Target thioesterase, from Prevotellaceae: MRKIKNPWMDKEGYNCFGCSPDNPIGVHMEFFEDGDDIISFWKPQTHYQGWIDTMHGGILCTLIDEIAGWVIFRKLQTSGMTTHLEIRYKKPVMTTEPQITLRAHIAEQRRNLVTIEVTLENSKGEICTEGKATYFAFNKEKAKEMGFTSCELEGEELLPM

Starting nanobody: QVQLQESGGGVVGPGGSLRLACAFSGRTLSIDQLAWFRQTPGEERDFVAAILRFKDKTSYGDFVEGRFTITRDNAKNTVNLQMNFLKPEDTADYYCAAVTQRSEDDVTIYWGQGTQVTVSS

This is the structural model for those sequences.
């Protein structure tokens, strides 16, 4: 799998709660591409708890929405906006979990409406949370107005030919 | 999965210029790299130029010697080859290629049909 370069790092005003490394209260997600999938590895922390030692369900929703947006950046090379987010909580995620893994892919696309399926696994590989996000993907002109240009991989080099 | 169609070939005198265009369609967002190759009958395809899909990084075959320029327009799904100072030895079929990579060992190359460039003395 290959690490995705954050396309927003040089944009004025960028301070995303989900992905900005410089947001002091953000969740600081990073993303990788693995074939058709977008992947993120994330470490829970106690200050994100809902119930004692348990991740707040709303923070899990944030992680799921964010990776779904990065599917749009990387796979569709545009920006978009969440129009619908469905979450199914199957198992609690403990704040003491050493790492969780989110995996997302495009399940369906009809014109500008994109359905993205997301799984969130604990360190034992158990699916704890499932998400289904619907995004409205902007056209290229709108995305450019929003500051999006392209979503590249880190350190990408020309393939031998 | 990816379709490519070249255009812009033709006949030109030595020292002349041509601009080749290639339109790509299908699963275009999976493309990592675009390229031009050329081929004369009975020979292997020669590398002409390559460009990354989303980064302005290019490479050229040695015989190009600064005479050709590859560019792309992601909004129009096109890749172009500007050829200047053409020589008779540039006479060939020119092919557009799109490269997709799913892993280090899973690389697929899609080819266009080719467009003939003839430089007559």
């Amino acid at each position: 799998m290959r690490k995705i370069k954050n396309p927003w790092m040089d944009k004025e005003g960028y301070n995303c709660f989900g992905c900005s490394p410089d947001n002091p209260i953000g969740v600081h997600m990073e993303f990788f591409e693995d074939g058709d999938d977008i992947i993120s590895f994330w470490k829970p922390q106690t200050h994100y708890q809902g119930w004692i030692d348990t991740m707040h369900g709303g923070i899990l929703c944030t992680l799921i929405d964010e990776i779904a947006g990065w599917v749009i950046f990387r796979k569709l090379q545009t920006s978009g906006m969440t129009t619908h987010l469905e979450i199914r909580y199957k198992k609690p995620v403990m704040t003491t979990e050493p790492q969780i893994t989110l995996r997302a892919h495009i399940a369906e696309q009809r014109r500008n409406l994109v359905t993205i399926e997301v799984t969130l696994e604990n360190s034992k590989g158990e699916i704890c949370t499932e998400g289904k996000a619907t995004y409205f993907a902007f056209n290229k002109e709108k995305a450019k107005e929003m500051g999006f240009t392209s979503c590249e991989l880190e350190g990408e080099e020309l393939l031998p030919m | 999965q990816v379709q490519l169609q070249e255009s812009g070939g033709g006949v030109v005198g030595p020292g002349g210029s041509l601009r080749l265009a290639c339109a790509f369609s299908g699963r275009t967002l999976s493309i990592d790299q675009l390229a031009w190759f050329r081929q004369t009958p009975g020979e292997e395809r020669d590398f002409v130029a390559a460009i990354l899909r989303f980064k302005d990084k290019t490479s050229y075959g040695d015989f190009v010697e600064g005479r050709f320029t590859i560019t792309r327009d992601n909004a129009k799904n096109t890749v172009n080859l500007q050829m200047n100072f053409l020589k008779p030895e540039d006479t060939a079929d020119y092919y557009c290629a799109a490269v997709t990579q799913r892993s280090e060992d899973d690389v697929t190359i899609y080819w266009g049909q080719g467009t003939q460039v003839t430089v007559s003395s």

The site centred on the target's C-terminal loop, where acidic Glu156 and Glu157 lead into hydrophobic Leu158, Leu159 and Met161. It also took in a helix end around Leu76 and a loop carrying Asp36. All structures and binding effects here came from computation, not experiment. Residues are numbered sequentially along each chain, not by an antibody scheme.

The first mutant, K55I in CDR2, was predicted to strengthen binding. The binder's Lys55 had only grazed target Glu152 and Glu156, whereas isoleucine packed against Glu152. A compact, branched side chain may have settled there better than a flexible lysine. CDR1 also shifted, with binder Leu29 leaving target Leu76 and Gln77 to pack on Ile106 and form a backbone hydrogen bond with Lys75. K55I was carried forward.

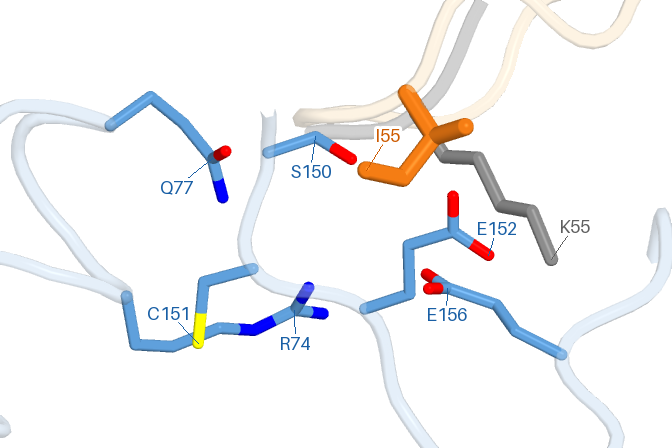
K55I near target Glu152 and Glu156, with the old side chain gray, the new one orange and target residues blue. Here and below, any dashes link polar atoms that lie close in one sampled model; the text goes by what most predictions agree on, which may be fewer bonds.

L52D, also in CDR2, scored far below the best design so far, and the model could not place it reliably. The binder's Leu52 had lain against target Glu156, Glu157 and Leu158. Aspartate would remove that hydrophobic cover and bring a negative charge to two glutamates, a likely double penalty.

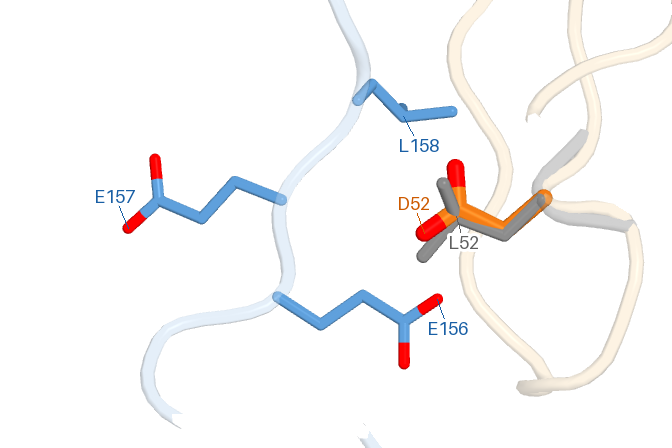
L52D overlaid on the earlier pose, beside target Glu156, Glu157 and Leu158.

With I55F, predicted binding was weaker. The ring reached target Gln77, Ser150 and Glu156 as well as Glu152, but binder Lys57 lost its hydrogen bond to the backbone of target Glu156. The extra bulk may have nudged CDR2 out of position.

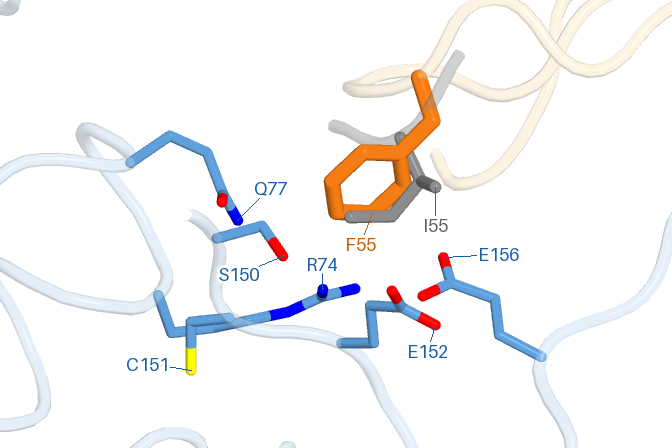
I55F among target Gln77, Ser150, Glu152 and Glu156.

The CDR1 mutation S30Y ranked far lower and left the binding mode uncertain. The binder's Ser30 had sat against target Gly35 and made a backbone hydrogen bond with Asp36. So close an approach probably left no room for tyrosine.

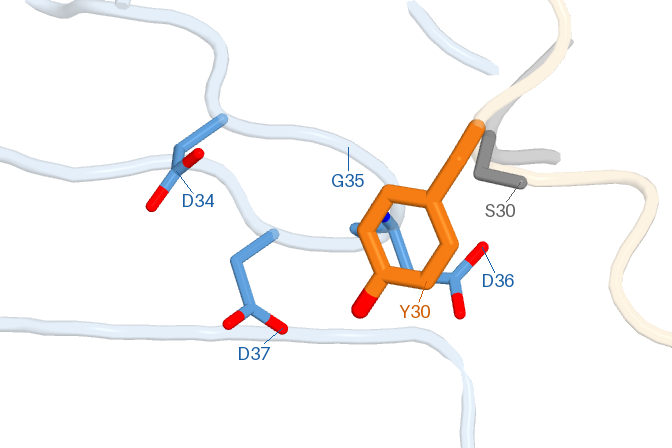
S30Y overlaid on the earlier pose, beside target Gly35 and Asp36.

L52F was less likely to bind, by the model. Phenylalanine touched the same target residues as leucine, Glu156 to Leu158, and binder Phe37 and Phe47 gained contact with target Leu159. However, binder Leu29 lost its hold on target Lys75 and Ile106, suggesting that the larger ring tilted the nanobody at CDR1's expense.

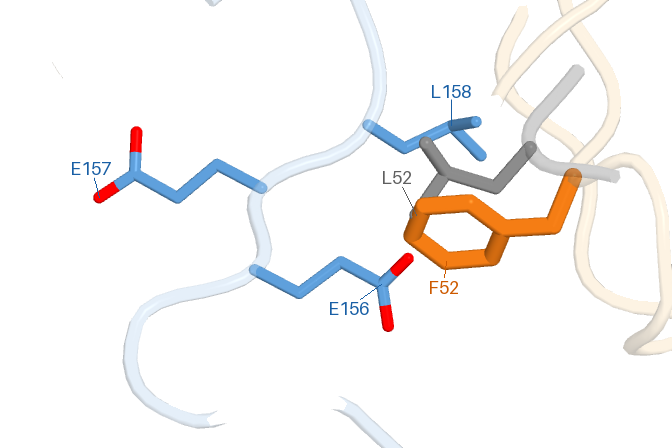
L52F against target Glu156, Glu157 and Leu158.

Combining L52F, F54V and V99F was predicted to weaken binding sharply, and no dependable complex emerged. The binder's Phe54 had packed against target Arg74, Lys75 and Gln77, and its Val99, in CDR3, against Leu159 and Met161. Three packing positions changed size together, so the loss could not be assigned to one.

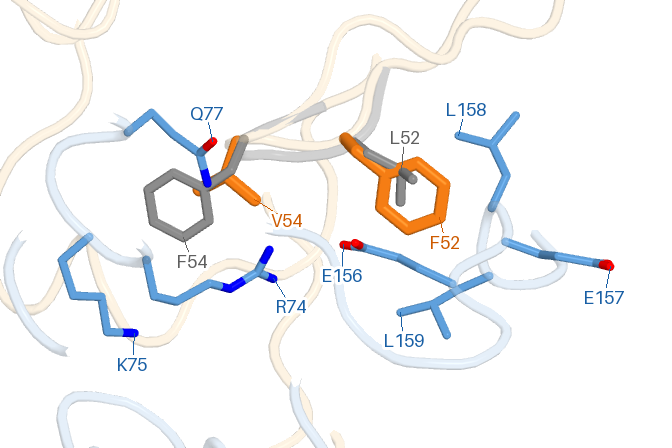
F54V and L52F overlaid on the earlier pose, near target Arg74, Lys75, Gln77 and Glu156 to Leu159.

F54E also scored far below the best design so far, with no trustworthy placement. Glutamate might seem a natural partner for target Arg74 and Lys75, but the phenylalanine had been packing against those residues. Charge apparently could not replace a broad nonpolar face.

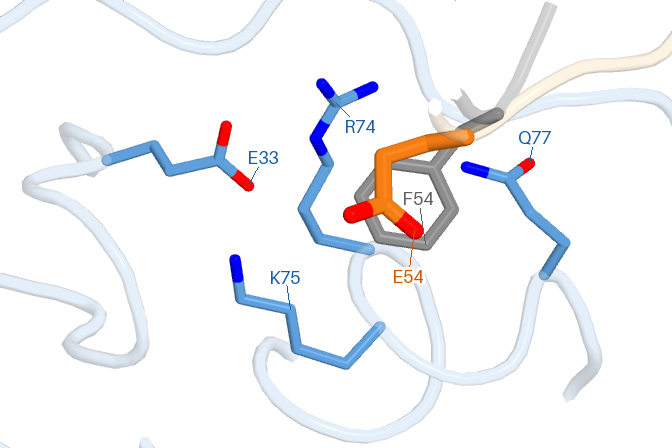
F54E near target Glu33, Arg74, Lys75 and Gln77.

F54Y ranked lower. Tyrosine kept contact with target Gln77 but left Arg74 and Lys75, and binder Leu29 again came away from target Lys75 and Ile106. The added hydroxyl may have been hard to accommodate where the plain ring had sat.

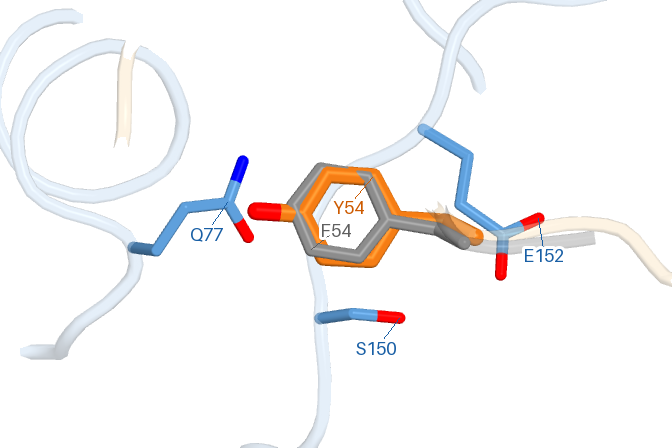
F54Y near target Gln77, Ser150 and Glu152, with the earlier binder superimposed.

Predicted binding was stronger with L29F in CDR1. Phenylalanine kept the leucine's backbone hydrogen bond to target Lys75 and its packing on Lys75 and Ile106, and added Leu76. The ring probably filled this largely hydrophobic patch more completely. The design with K55I and L29F became the best so far.

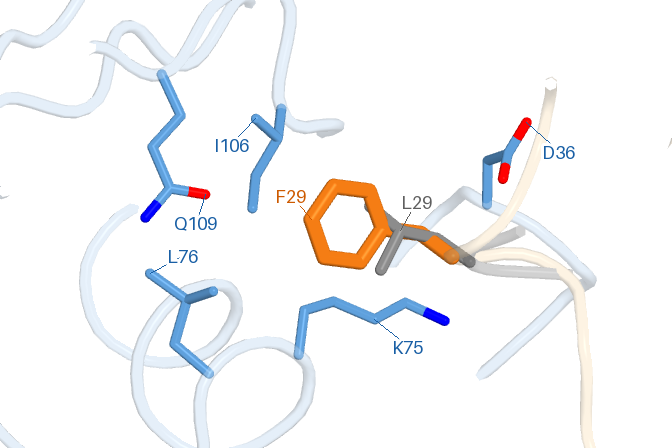
L29F beside target Lys75, Leu76 and Ile106.

The mutant carrying S30N, D32R and V99G was much less likely to bind, by the model. The binder's Asp32 had been close to the like-charged target Glu33. Arginine instead formed a salt bridge with target Glu156, but approached the positive Arg2 and Arg74. Binder Asn30 hydrogen-bonded to target Asp36 without the serine's packing on Gly35, and binder Gly99 gave up most of the valine's contact with target Leu159 and Met161. Binder Phe29 also lost its hydrogen bond to target Lys75. No single cause could be separated out.

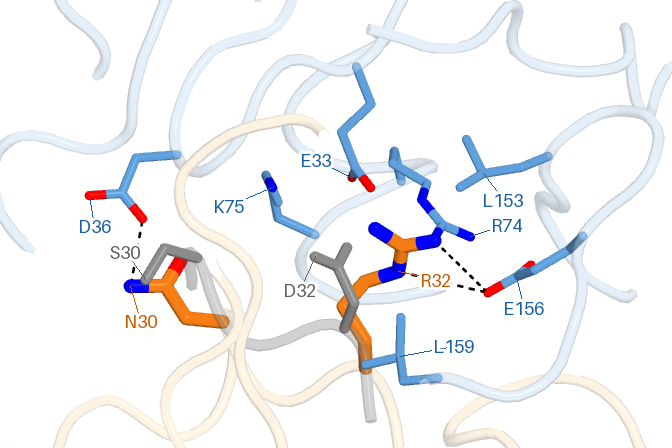
D32R and S30N near target Glu33, Asp36, Arg74 and Glu156.

T100R in CDR3 ranked far lower, and its pose was unresolved. The binder's Thr100 had made no consistent contact with the target, so lost contacts did not explain the drop. An effect on the loop's shape was one possibility.

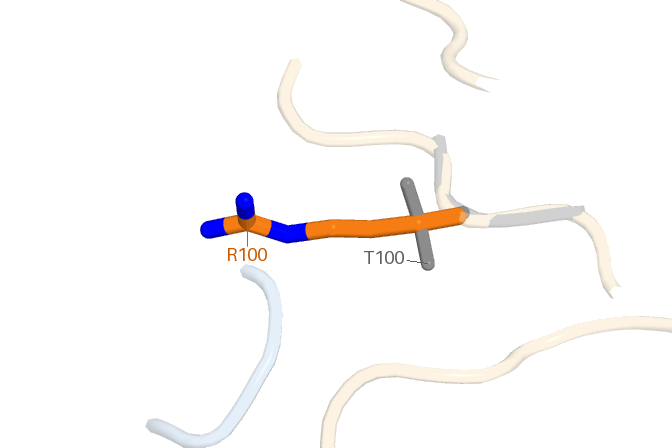
T100R overlaid on the earlier pose, with no target residue near enough to draw.

K57S in CDR2 was predicted to weaken binding greatly and gave no convincing complex. The binder's Lys57 had hydrogen-bonded to the backbone of target Glu156. Serine probably could not reach that far, and it offered no positive charge to this acidic stretch.

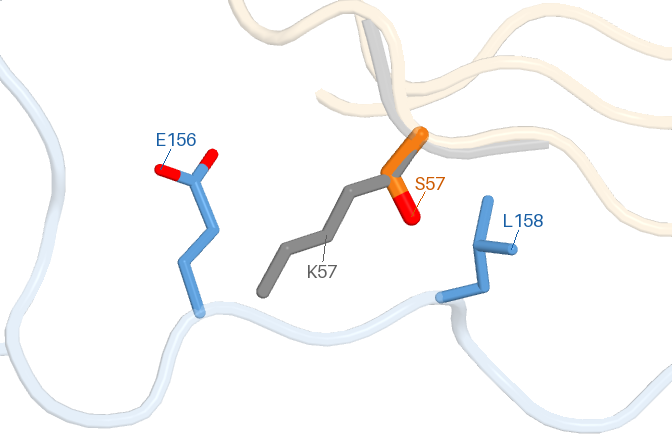
K57S overlaid on the earlier pose, near target Glu156 and Leu158.

Predicted binding was much weaker with F54L. Leucine still touched target Arg74 and Gln77 but not Lys75, a small change for so large a drop. Together with the glutamate and tyrosine results, this suggested that the position needed phenylalanine's flat, wholly nonpolar ring.

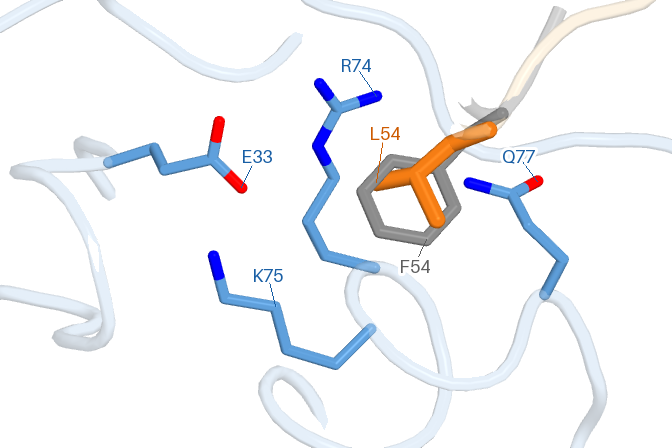
F54L near target Arg74, Lys75 and Gln77.

R27H in CDR1 left predicted binding essentially unchanged and was not kept. The arginine's salt bridge to target Asp36 gave way to a hydrogen bond and packing with the same residue. A full positive charge seemed unnecessary at this position.

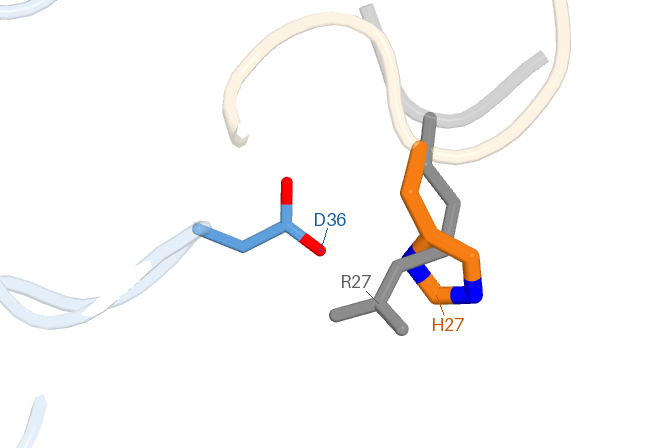
R27H beside target Asp36.

I55R scored far below the best design so far, and the model found no clear way to dock it. Arginine replaced the isoleucine that had packed on target Glu152. Since lysine had also ranked below isoleucine, long cationic side chains appeared to suit this spot poorly despite the nearby glutamates.

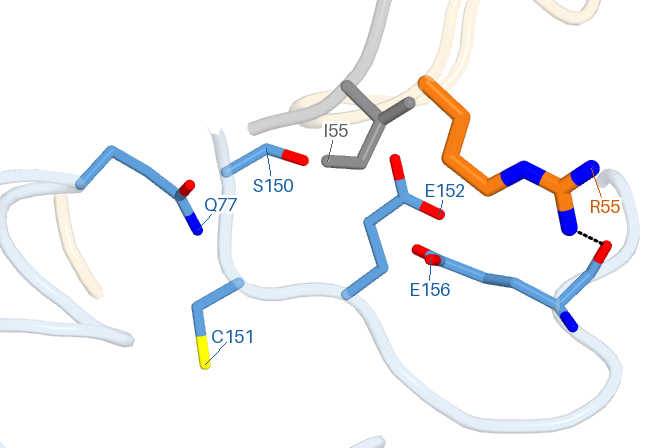
I55R overlaid on the earlier pose, near target Glu152 and Glu156.

Together, S30N, D32R and T100R ranked far lower. Binder Arg32 again paired with target Glu156 while lying near Arg2, binder Asn30 hydrogen-bonded to target Asp36 and Lys75, and binder Arg100 found no steady partner. The binder's Arg102 took over from Arg27 in bridging to target Asp36, while Phe29 lost its hydrogen bond to target Lys75 and Phe54 its packing on target Arg74. The new polar contacts apparently did not offset this rearrangement.

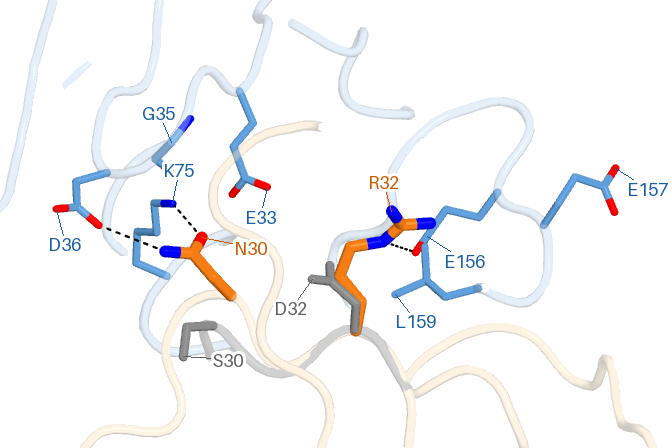
D32R and S30N near target Asp36, Lys75 and Glu156, with the earlier binder superimposed.

S59D in CDR2 scored level with the best design so far and was not adopted. Serine and aspartate both only brushed target Leu158, consistent with a position at the interface's edge.

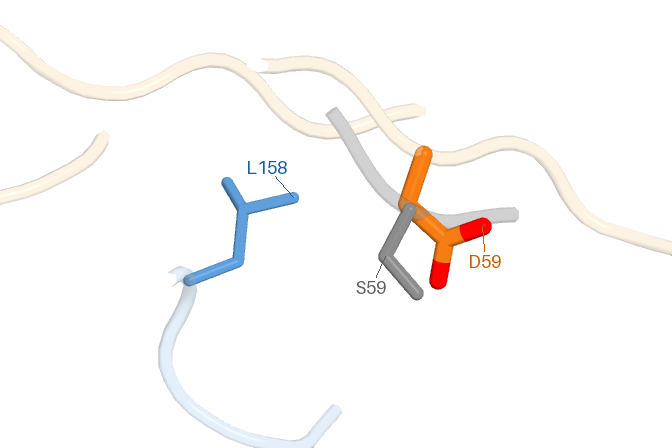
S59D near target Leu158.

The combination of D32R, V99G and T100R was predicted to strengthen binding and was kept. Binder Arg32 formed salt bridges with both Glu33 and Glu156 of the target, turning a likely repulsion into attraction, although target Arg74 remained close. Binder Arg100 paired with target Asp36 as Arg27 let go of it. Gly99 made little contact itself, but the binder's Gln33 and Ile109 reached target Met161, and its Val107 packed on target Pro160. These gains came with binder Phe29 losing its contact with target Leu76 and its hydrogen bond to Lys75.

Each of these mutations had appeared in a much lower-ranked mutant, T100R even on its own, so none could take the credit alone. Glycine may have let CDR3 bend so that Arg100 could reach its partner. Both lower-ranked mutants with D32R had also carried S30N, but that mutation was never tested singly.

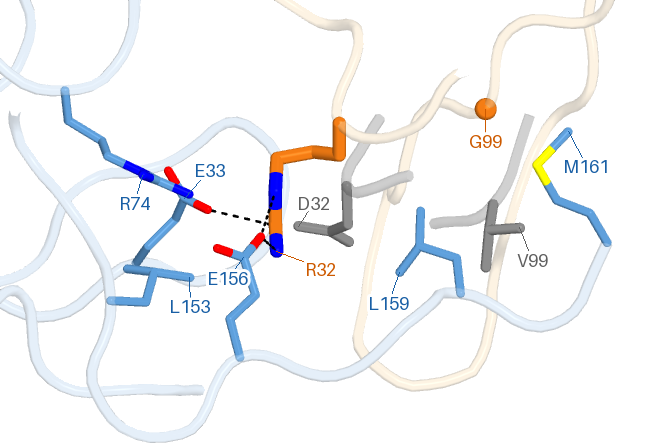
D32R and V99G near target Glu33, Glu156, Leu159 and Met161.

This mutant was the best overall, carrying L29F, D32R, K55I, V99G and T100R. It ranked far above the starting nanobody, with a confidently predicted interface.

Final sequence: QVQLQESGGGVVGPGGSLRLACAFSGRTFSIRQLAWFRQTPGEERDFVAAILRFIDKTSYGDFVEGRFTITRDNAKNTVNLQMNFLKPEDTADYYCAAGRQRSEDDVTIYWGQGTQVTVSS

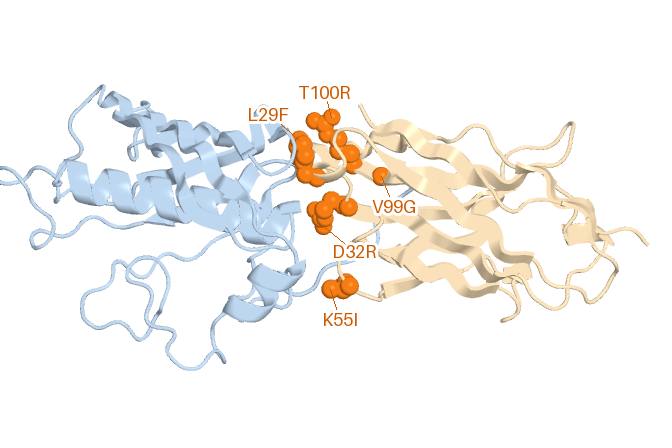
The final complex, with the target pale blue, the binder pale orange and side chains that differ from the start as orange spheres.

For this target, the predictions favored close packing around the C-terminal loop, supported by well-placed positive charges. The binder's Leu52 covered target Glu156 to Leu158, and its Gln33 hydrogen-bonded to the backbone of target Leu159 and joined binder Ala35, Phe37 and Ile109 around target Met161. Phenylalanine was preferred at binder position 29, against target Ile106, and at 54, by target Gln77, while compact isoleucine suited 55, against target Glu152. Long basic side chains served at binder position 57, for target Glu156 and Glu157, at 32, for Glu33 and Glu156, and at 100, for Asp36. The last two were favored only together and with Gly99, while Ser30 remained in place.

The predictions argued against aspartate at binder position 52, a ring at 30, 52 or 55, a long cation at 55, shortening Lys57 to serine, and every tested replacement of Phe54. Positions 27 and 59 tolerated the one substitution tried at each. A nearby opposite charge on the target was not enough to make a charged mutation favorable, particularly where it replaced a hydrophobic contact.